Client: What surface does this minibinder cover?

Consultant: A hydrophobic patch and its acidic rim on a predicted nucleotidyltransferase from Stappiaceae. Every structure and outcome here is computed, with no input from binding measurements.

Client: The target sequence is: MSEQTTAYLSARVPAQLRNRFKSLAARKGAKVQELLNEIIEEYVAREDRPAVTATEAIKALRNLRPDLEAAGIAHLYLFGSVARGEARPDSDVDLAYMPSPKASLSLIDLGRLTQKIAQALGQTTEIDLVPFASLKPHVRETAEADMISVF

The starting binder is: SSYEDVIRDLKEYYPHNSDSDFERLKRHFREYARENGLSLSALNLVRYLIENIRPGIKFRRRLERKYKRQQ

What does binder substitution H16M do? That loop histidine rests against target P99 and A133.

Consultant: It underperforms the start in silico. The design has no reliable placement on the target, so contacts cannot explain why.

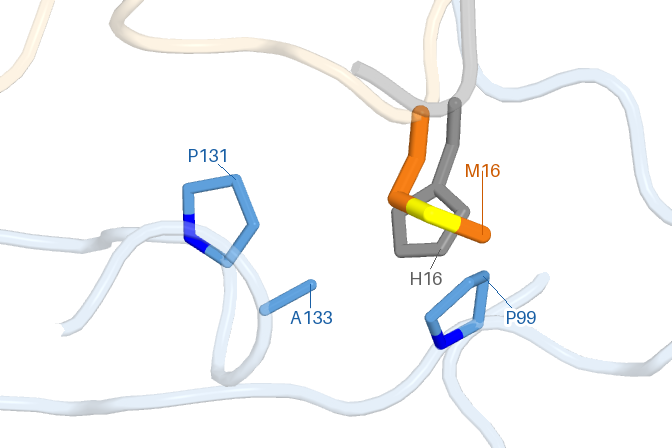
H16M near target P99, P131 and A133, with the old side chain gray, the new one orange and target residues blue. Throughout, dashed lines are the polar contacts of just the one model drawn; the text counts only contacts that most of the models share.

Client: And Y13F, in helix 1, where tyrosine contacts target V130?

Consultant: It is about level with the start, which remains the running best. Phenylalanine keeps that contact and adds target P131 and S134, so the hydroxyl seems dispensable.

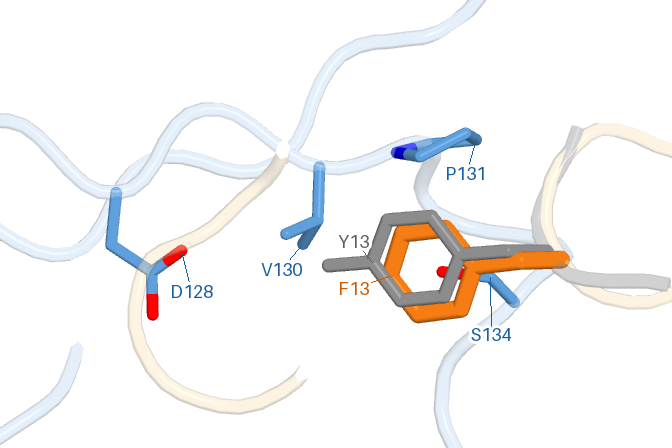
Y13F beside target D128, V130, P131 and S134.

Client: What about Y14I/F22W/R61A? Loop residue Y14 meets target L107, L110 and P131, F22 in helix 2 meets target L107, and R61 in helix 4 grazes target D92.

Consultant: That design underperforms heavily, with no dependable binding position. Losing the Y14 ring may uncover the hydrophobic patch, but the substitutions cannot be judged separately.

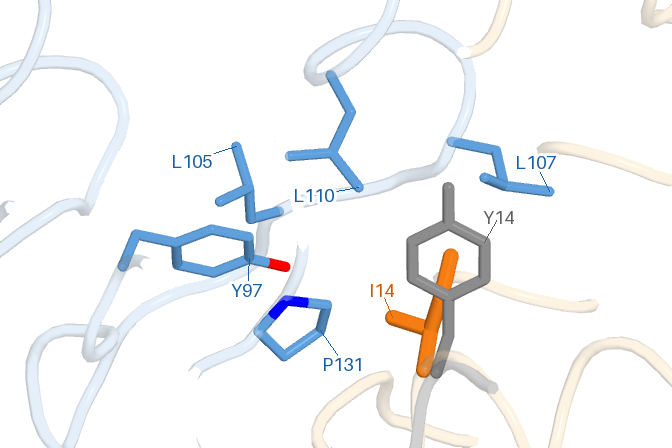
Y14I among target Y97, L105, L107, L110 and P131.

Client: How does H16V fare, replacing the histidine against target P99 and A133?

Consultant: It underperforms the start, and its placement is uncertain. Together with methionine, this suggests that hydrophobicity alone cannot replace the polar ring.

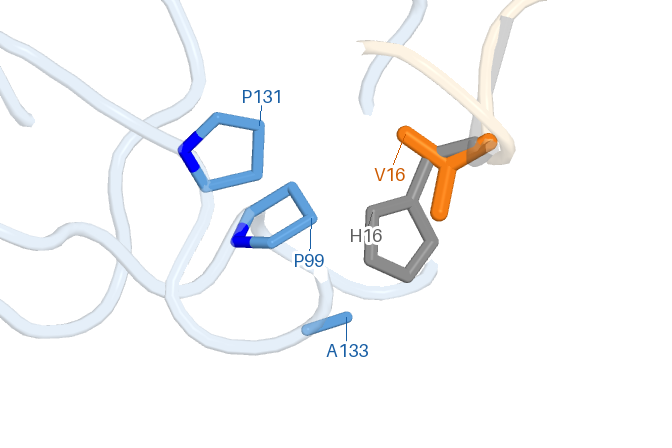
H16V laid onto the earlier design's pose, near target P99, P131 and A133.

Client: And Y13F/D21V/R60L? Y13 touches target V130, D21 in helix 2 has no lasting partner, and R60 in helix 4 forms a salt bridge with target E126.

Consultant: This outperforms the start in silico and becomes the running best. F13 contacts target V130, P131 and S134, with a backbone hydrogen bond to the serine. V21 meets target S106, while L60 makes no lasting contact. Binder R54 now pairs with target E126, and binder L10 and P55 replace F22 against target L107, though binder K58 loses its salt bridge to target D128. Since Y13F alone is neutral, the gain probably involves one or both other substitutions.

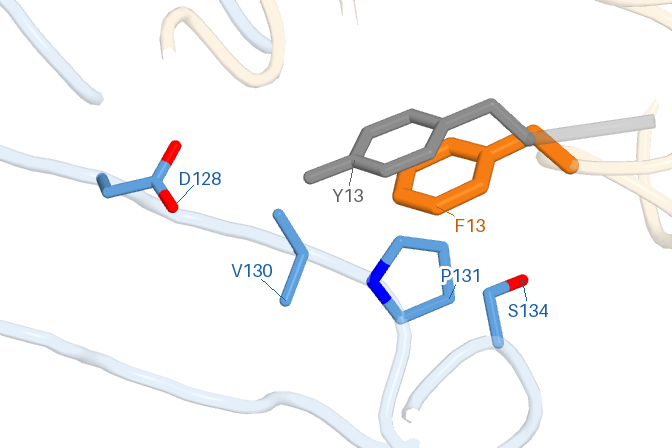
Y13F with target D128, V130, P131 and S134.

Client: What happens with G56M? This loop glycine only brushes target D128, L129 and V130.

Consultant: It underperforms the running best. Methionine reaches target L110 and V130, but binder F13 loses target P131 and its hydrogen bond to target S134. The bond to the target L105 backbone passes from binder N17 to Y14. The added bulk seems to shift the interface.

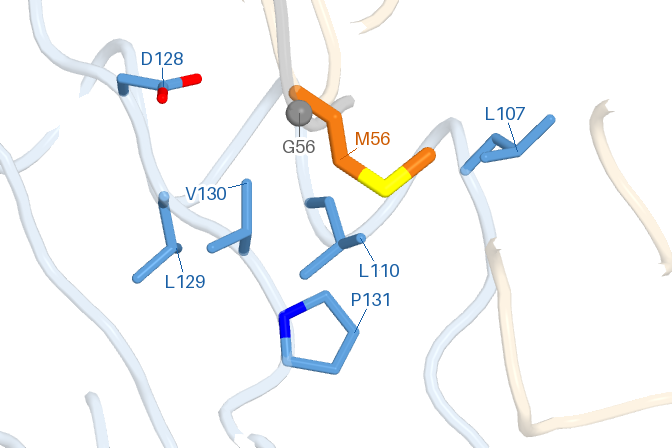
G56M near target L110, D128, L129 and V130.

Client: And P55L, where the neighboring proline lies against target L107?

Consultant: It underperforms by a wide margin, and no convincing complex emerges. Proline restricts the backbone, which may hold this loop in shape.

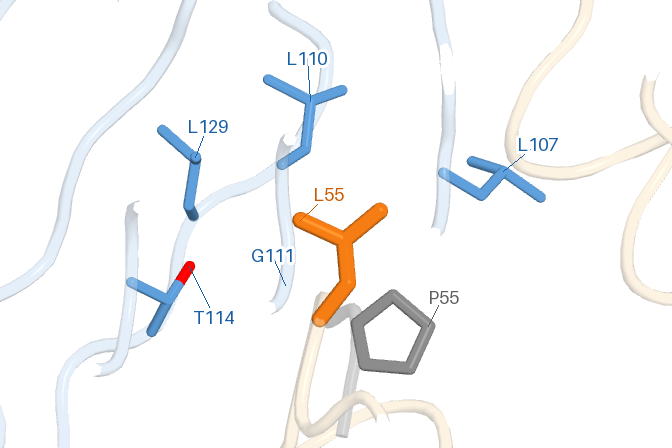
P55L near target L107, L110, G111, T114 and L129.

Client: What of S18Q, at a loop serine with no lasting target contact?

Consultant: The design greatly underperforms in silico and cannot be placed reliably. Contacts offer no explanation, though serine may support the turn into helix 2.

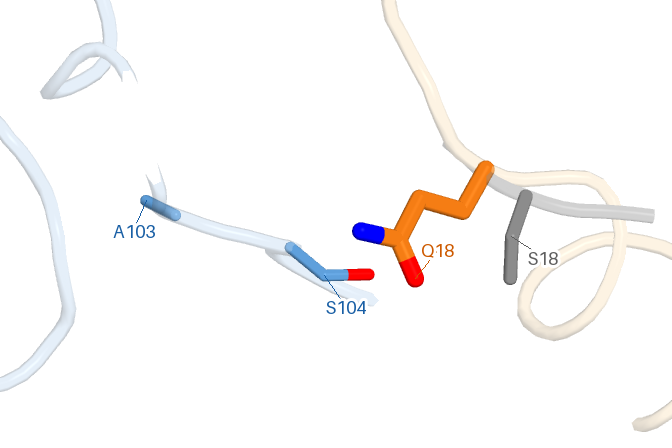
S18Q laid onto the earlier design's pose, near target A103 and S104.

Client: And S1M? That N-terminal serine also lacks a lasting target contact.

Consultant: It outperforms the running best and is carried forward. Methionine finds no steady partner either, so the interface does not explain the gain.

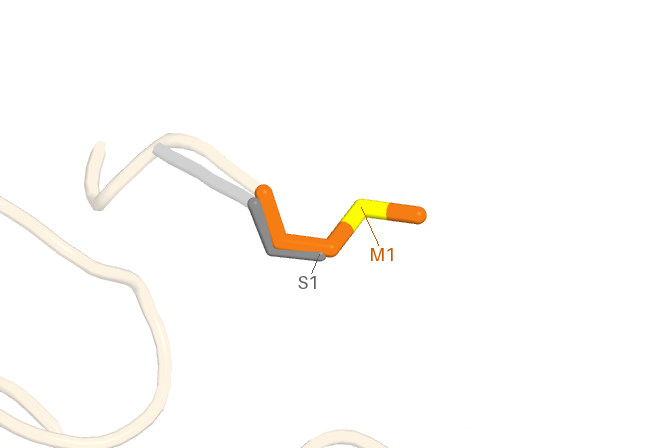
S1M, with no target residue close enough to be drawn.

Client: How about R54V, at the loop arginine paired with target E126?

Consultant: It underperforms severely, leaving the binding position unresolved. Valine cannot form that salt bridge, which may help anchor the loop to the acidic rim.

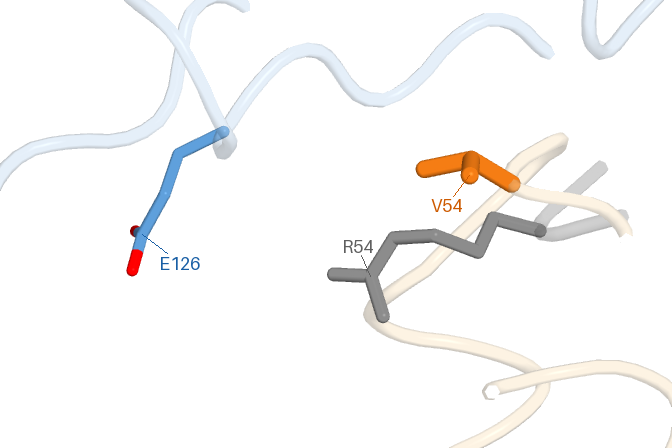
R54V beside target E126.

Client: And F13Y/Y14R/I57V? F13 contacts target V130, P131 and S134, and Y14 covers target L107, L110 and P131. I57, in helix 4, touches target E126 and D128, with a backbone hydrogen bond to the latter.

Consultant: This design underperforms sharply and has no trustworthy placement. Arginine's charge on the hydrophobic patch is a plausible cause, but its effect is not isolated.

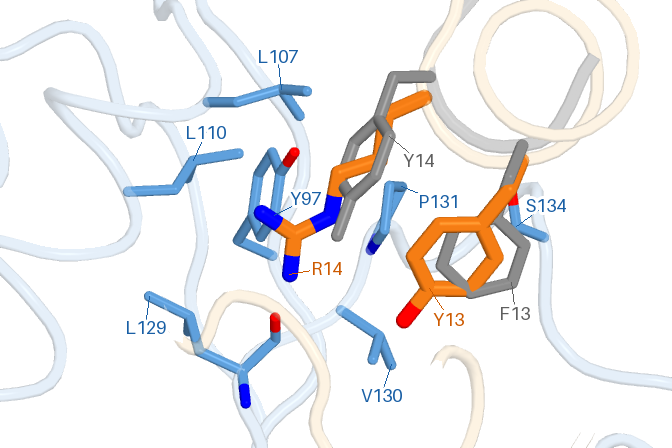
Y14R and F13Y laid onto the earlier design's pose, near target L107, L110, V130 and P131.

Client: What does H16E do? In the running best, histidine lies against target Y97 and P99 and hydrogen-bonds to the tyrosine.

Consultant: It underperforms markedly in silico. Glutamate only skims those residues, although binder N17 gains contact with target S106 and a hydrogen bond to the target L107 backbone. Histidine's combination of a flat ring and hydrogen bonding seems hard to replace.

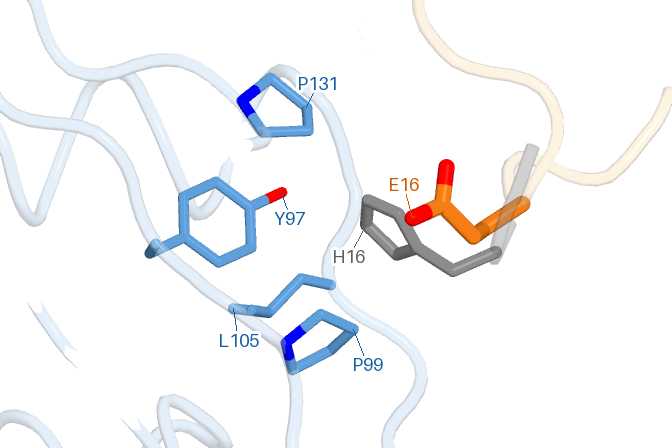
H16E near target Y97, P99, L105 and P131.

Client: And N17L? This loop asparagine hydrogen-bonds to the backbone of target L105.

Consultant: It outperforms the running best by a wide margin and takes its place. Leucine nestles against target L105 and L107, binder H16 gains target P131, and binder V21 gains target L107. Burying hydrophobic surface apparently outweighs losing the asparagine's bond, along with binder L10's contact with target L107, F13's bond to target S134 and I57's packing against target D128.

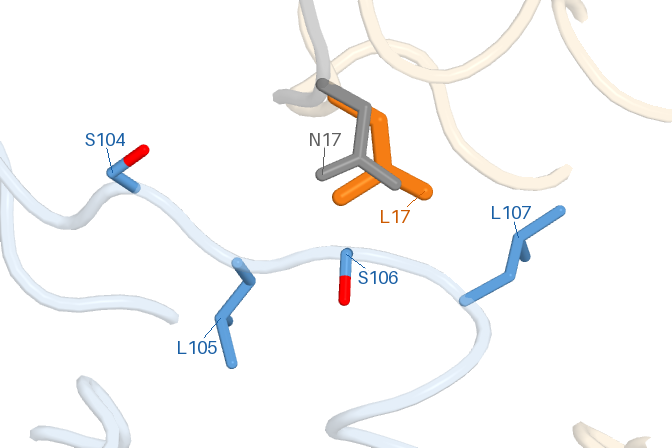
N17L beside target S104, L105, S106 and L107.

Client: What about F13E, where the ring meets target V130, P131 and S134?

Consultant: That strongly underperforms the new running best. Glutamate touches and hydrogen-bonds to target S134 but loses the valine and proline, suggesting that nonpolar coverage matters more here.

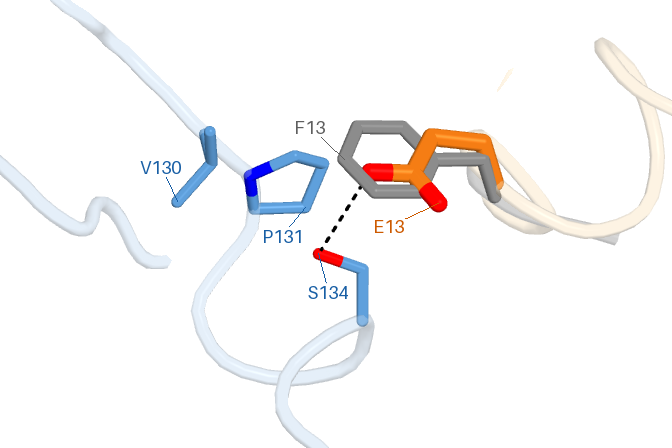
F13E beside target V130, P131 and S134.

Client: And H16L/I57N/K58R? H16 engages target Y97, P99 and P131, and I57 touches target E126. K58, in helix 4, forms salt bridges with target D92 and D94, and both I57 and K58 make backbone hydrogen bonds to target D128.

Consultant: The combination underperforms heavily. L16 retains only target P99 and N57 makes just glancing contacts, while R58 keeps the salt bridges and adds one to target D128. The losses at binder positions 16 and 57 may outweigh that addition, though no single cause is established.

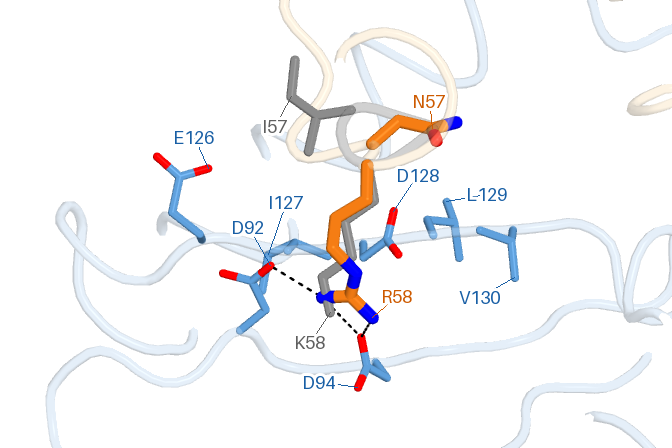
K58R and I57N near target D92, D94, E126 and D128.

Client: How does G56E fare, at the glycine brushing target D128, L129 and V130?

Consultant: In silico, it underperforms by a large margin. Glutamate touches target V130 but brings its negative charge near target D128. Binder I57 loses its backbone bond to that aspartate, and binder R61 its salt bridge to target E126, although K58 regains its bridge to target D128 and F13 its bond to target S134. As with methionine, crowding seems likely, here compounded by repulsion.

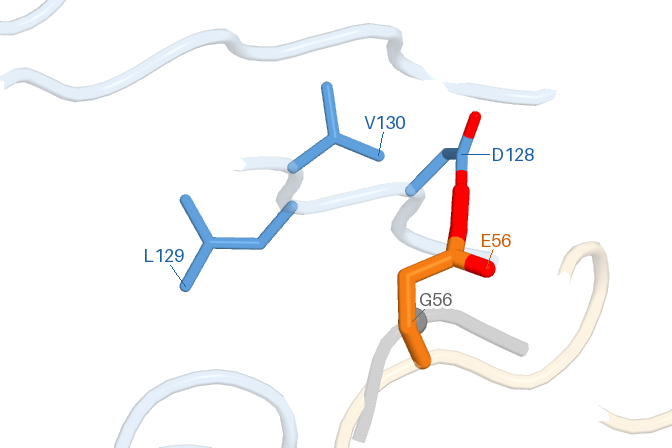
G56E beside target D128, L129 and V130.

Client: And F13R/H16G/S18P? F13 covers target V130, P131 and S134, H16 engages target Y97, P99 and P131, and S18 has no lasting partner.

Consultant: This greatly underperforms the running best. R13 keeps only target V130, and neither G16 nor P18 holds a contact. Binder L17 loses target L105, and binder I57 and K58 lose their backbone bonds to target D128. Removing both rings while altering the loop's flexibility may loosen the whole interface.

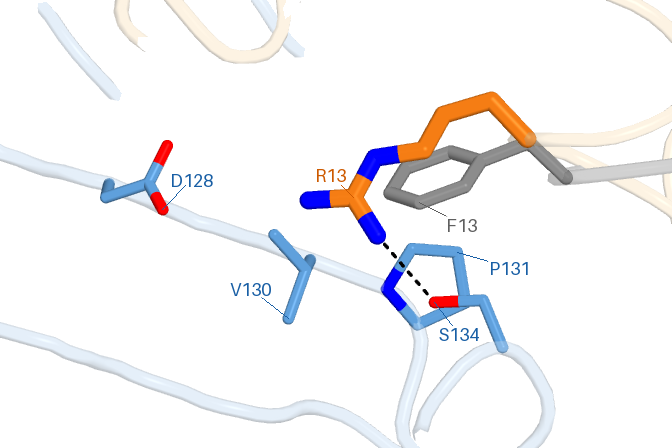
F13R near target D128, V130, P131 and S134.

Client: Which design is best overall?

Consultant: The one carrying S1M/Y13F/N17L/D21V/R60L, which far outperforms the start in silico and has a confidently predicted interface. Its sequence is: MSYEDVIRDLKEFYPHLSDSVFERLKRHFREYARENGLSLSALNLVRYLIENIRPGIKFLRRLERKYKRQQ

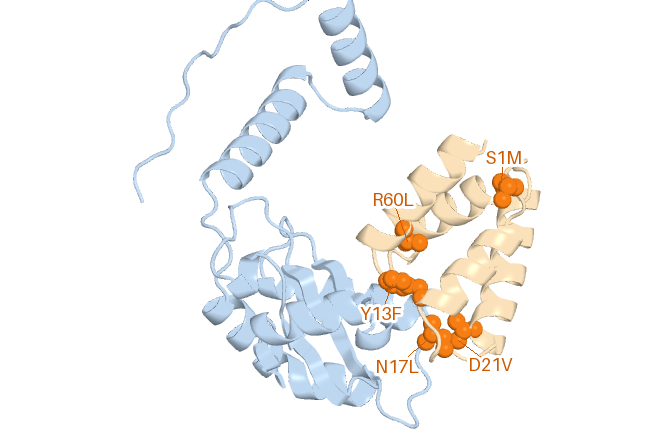
The final complex, with the target pale blue, the binder pale orange and side chains that differ from the start as orange spheres.

Client: So what does this target want from a binder?

Consultant: The predictions favor hydrophobic coverage around target L107, supplied by binder Y14, L17, V21, I53 and P55, with leucine at 17 giving the clearest individual gain. They favor an aromatic ring at binder position 13 over target V130, and histidine at 16 against target Y97 and P99. Along the acidic rim, the favored design pairs binder R54 and R61 with target E126 and binder K58 with target D92 and D94, while binder I57 and K58 make backbone bonds to target D128.

They disfavor charge at binder position 13, and possibly 14, where the evidence comes only from combined substitutions. They also argue against adding bulk, especially acidic bulk, at binder G56, and for keeping binder P55 and S18, which may shape the loops that present these contacts.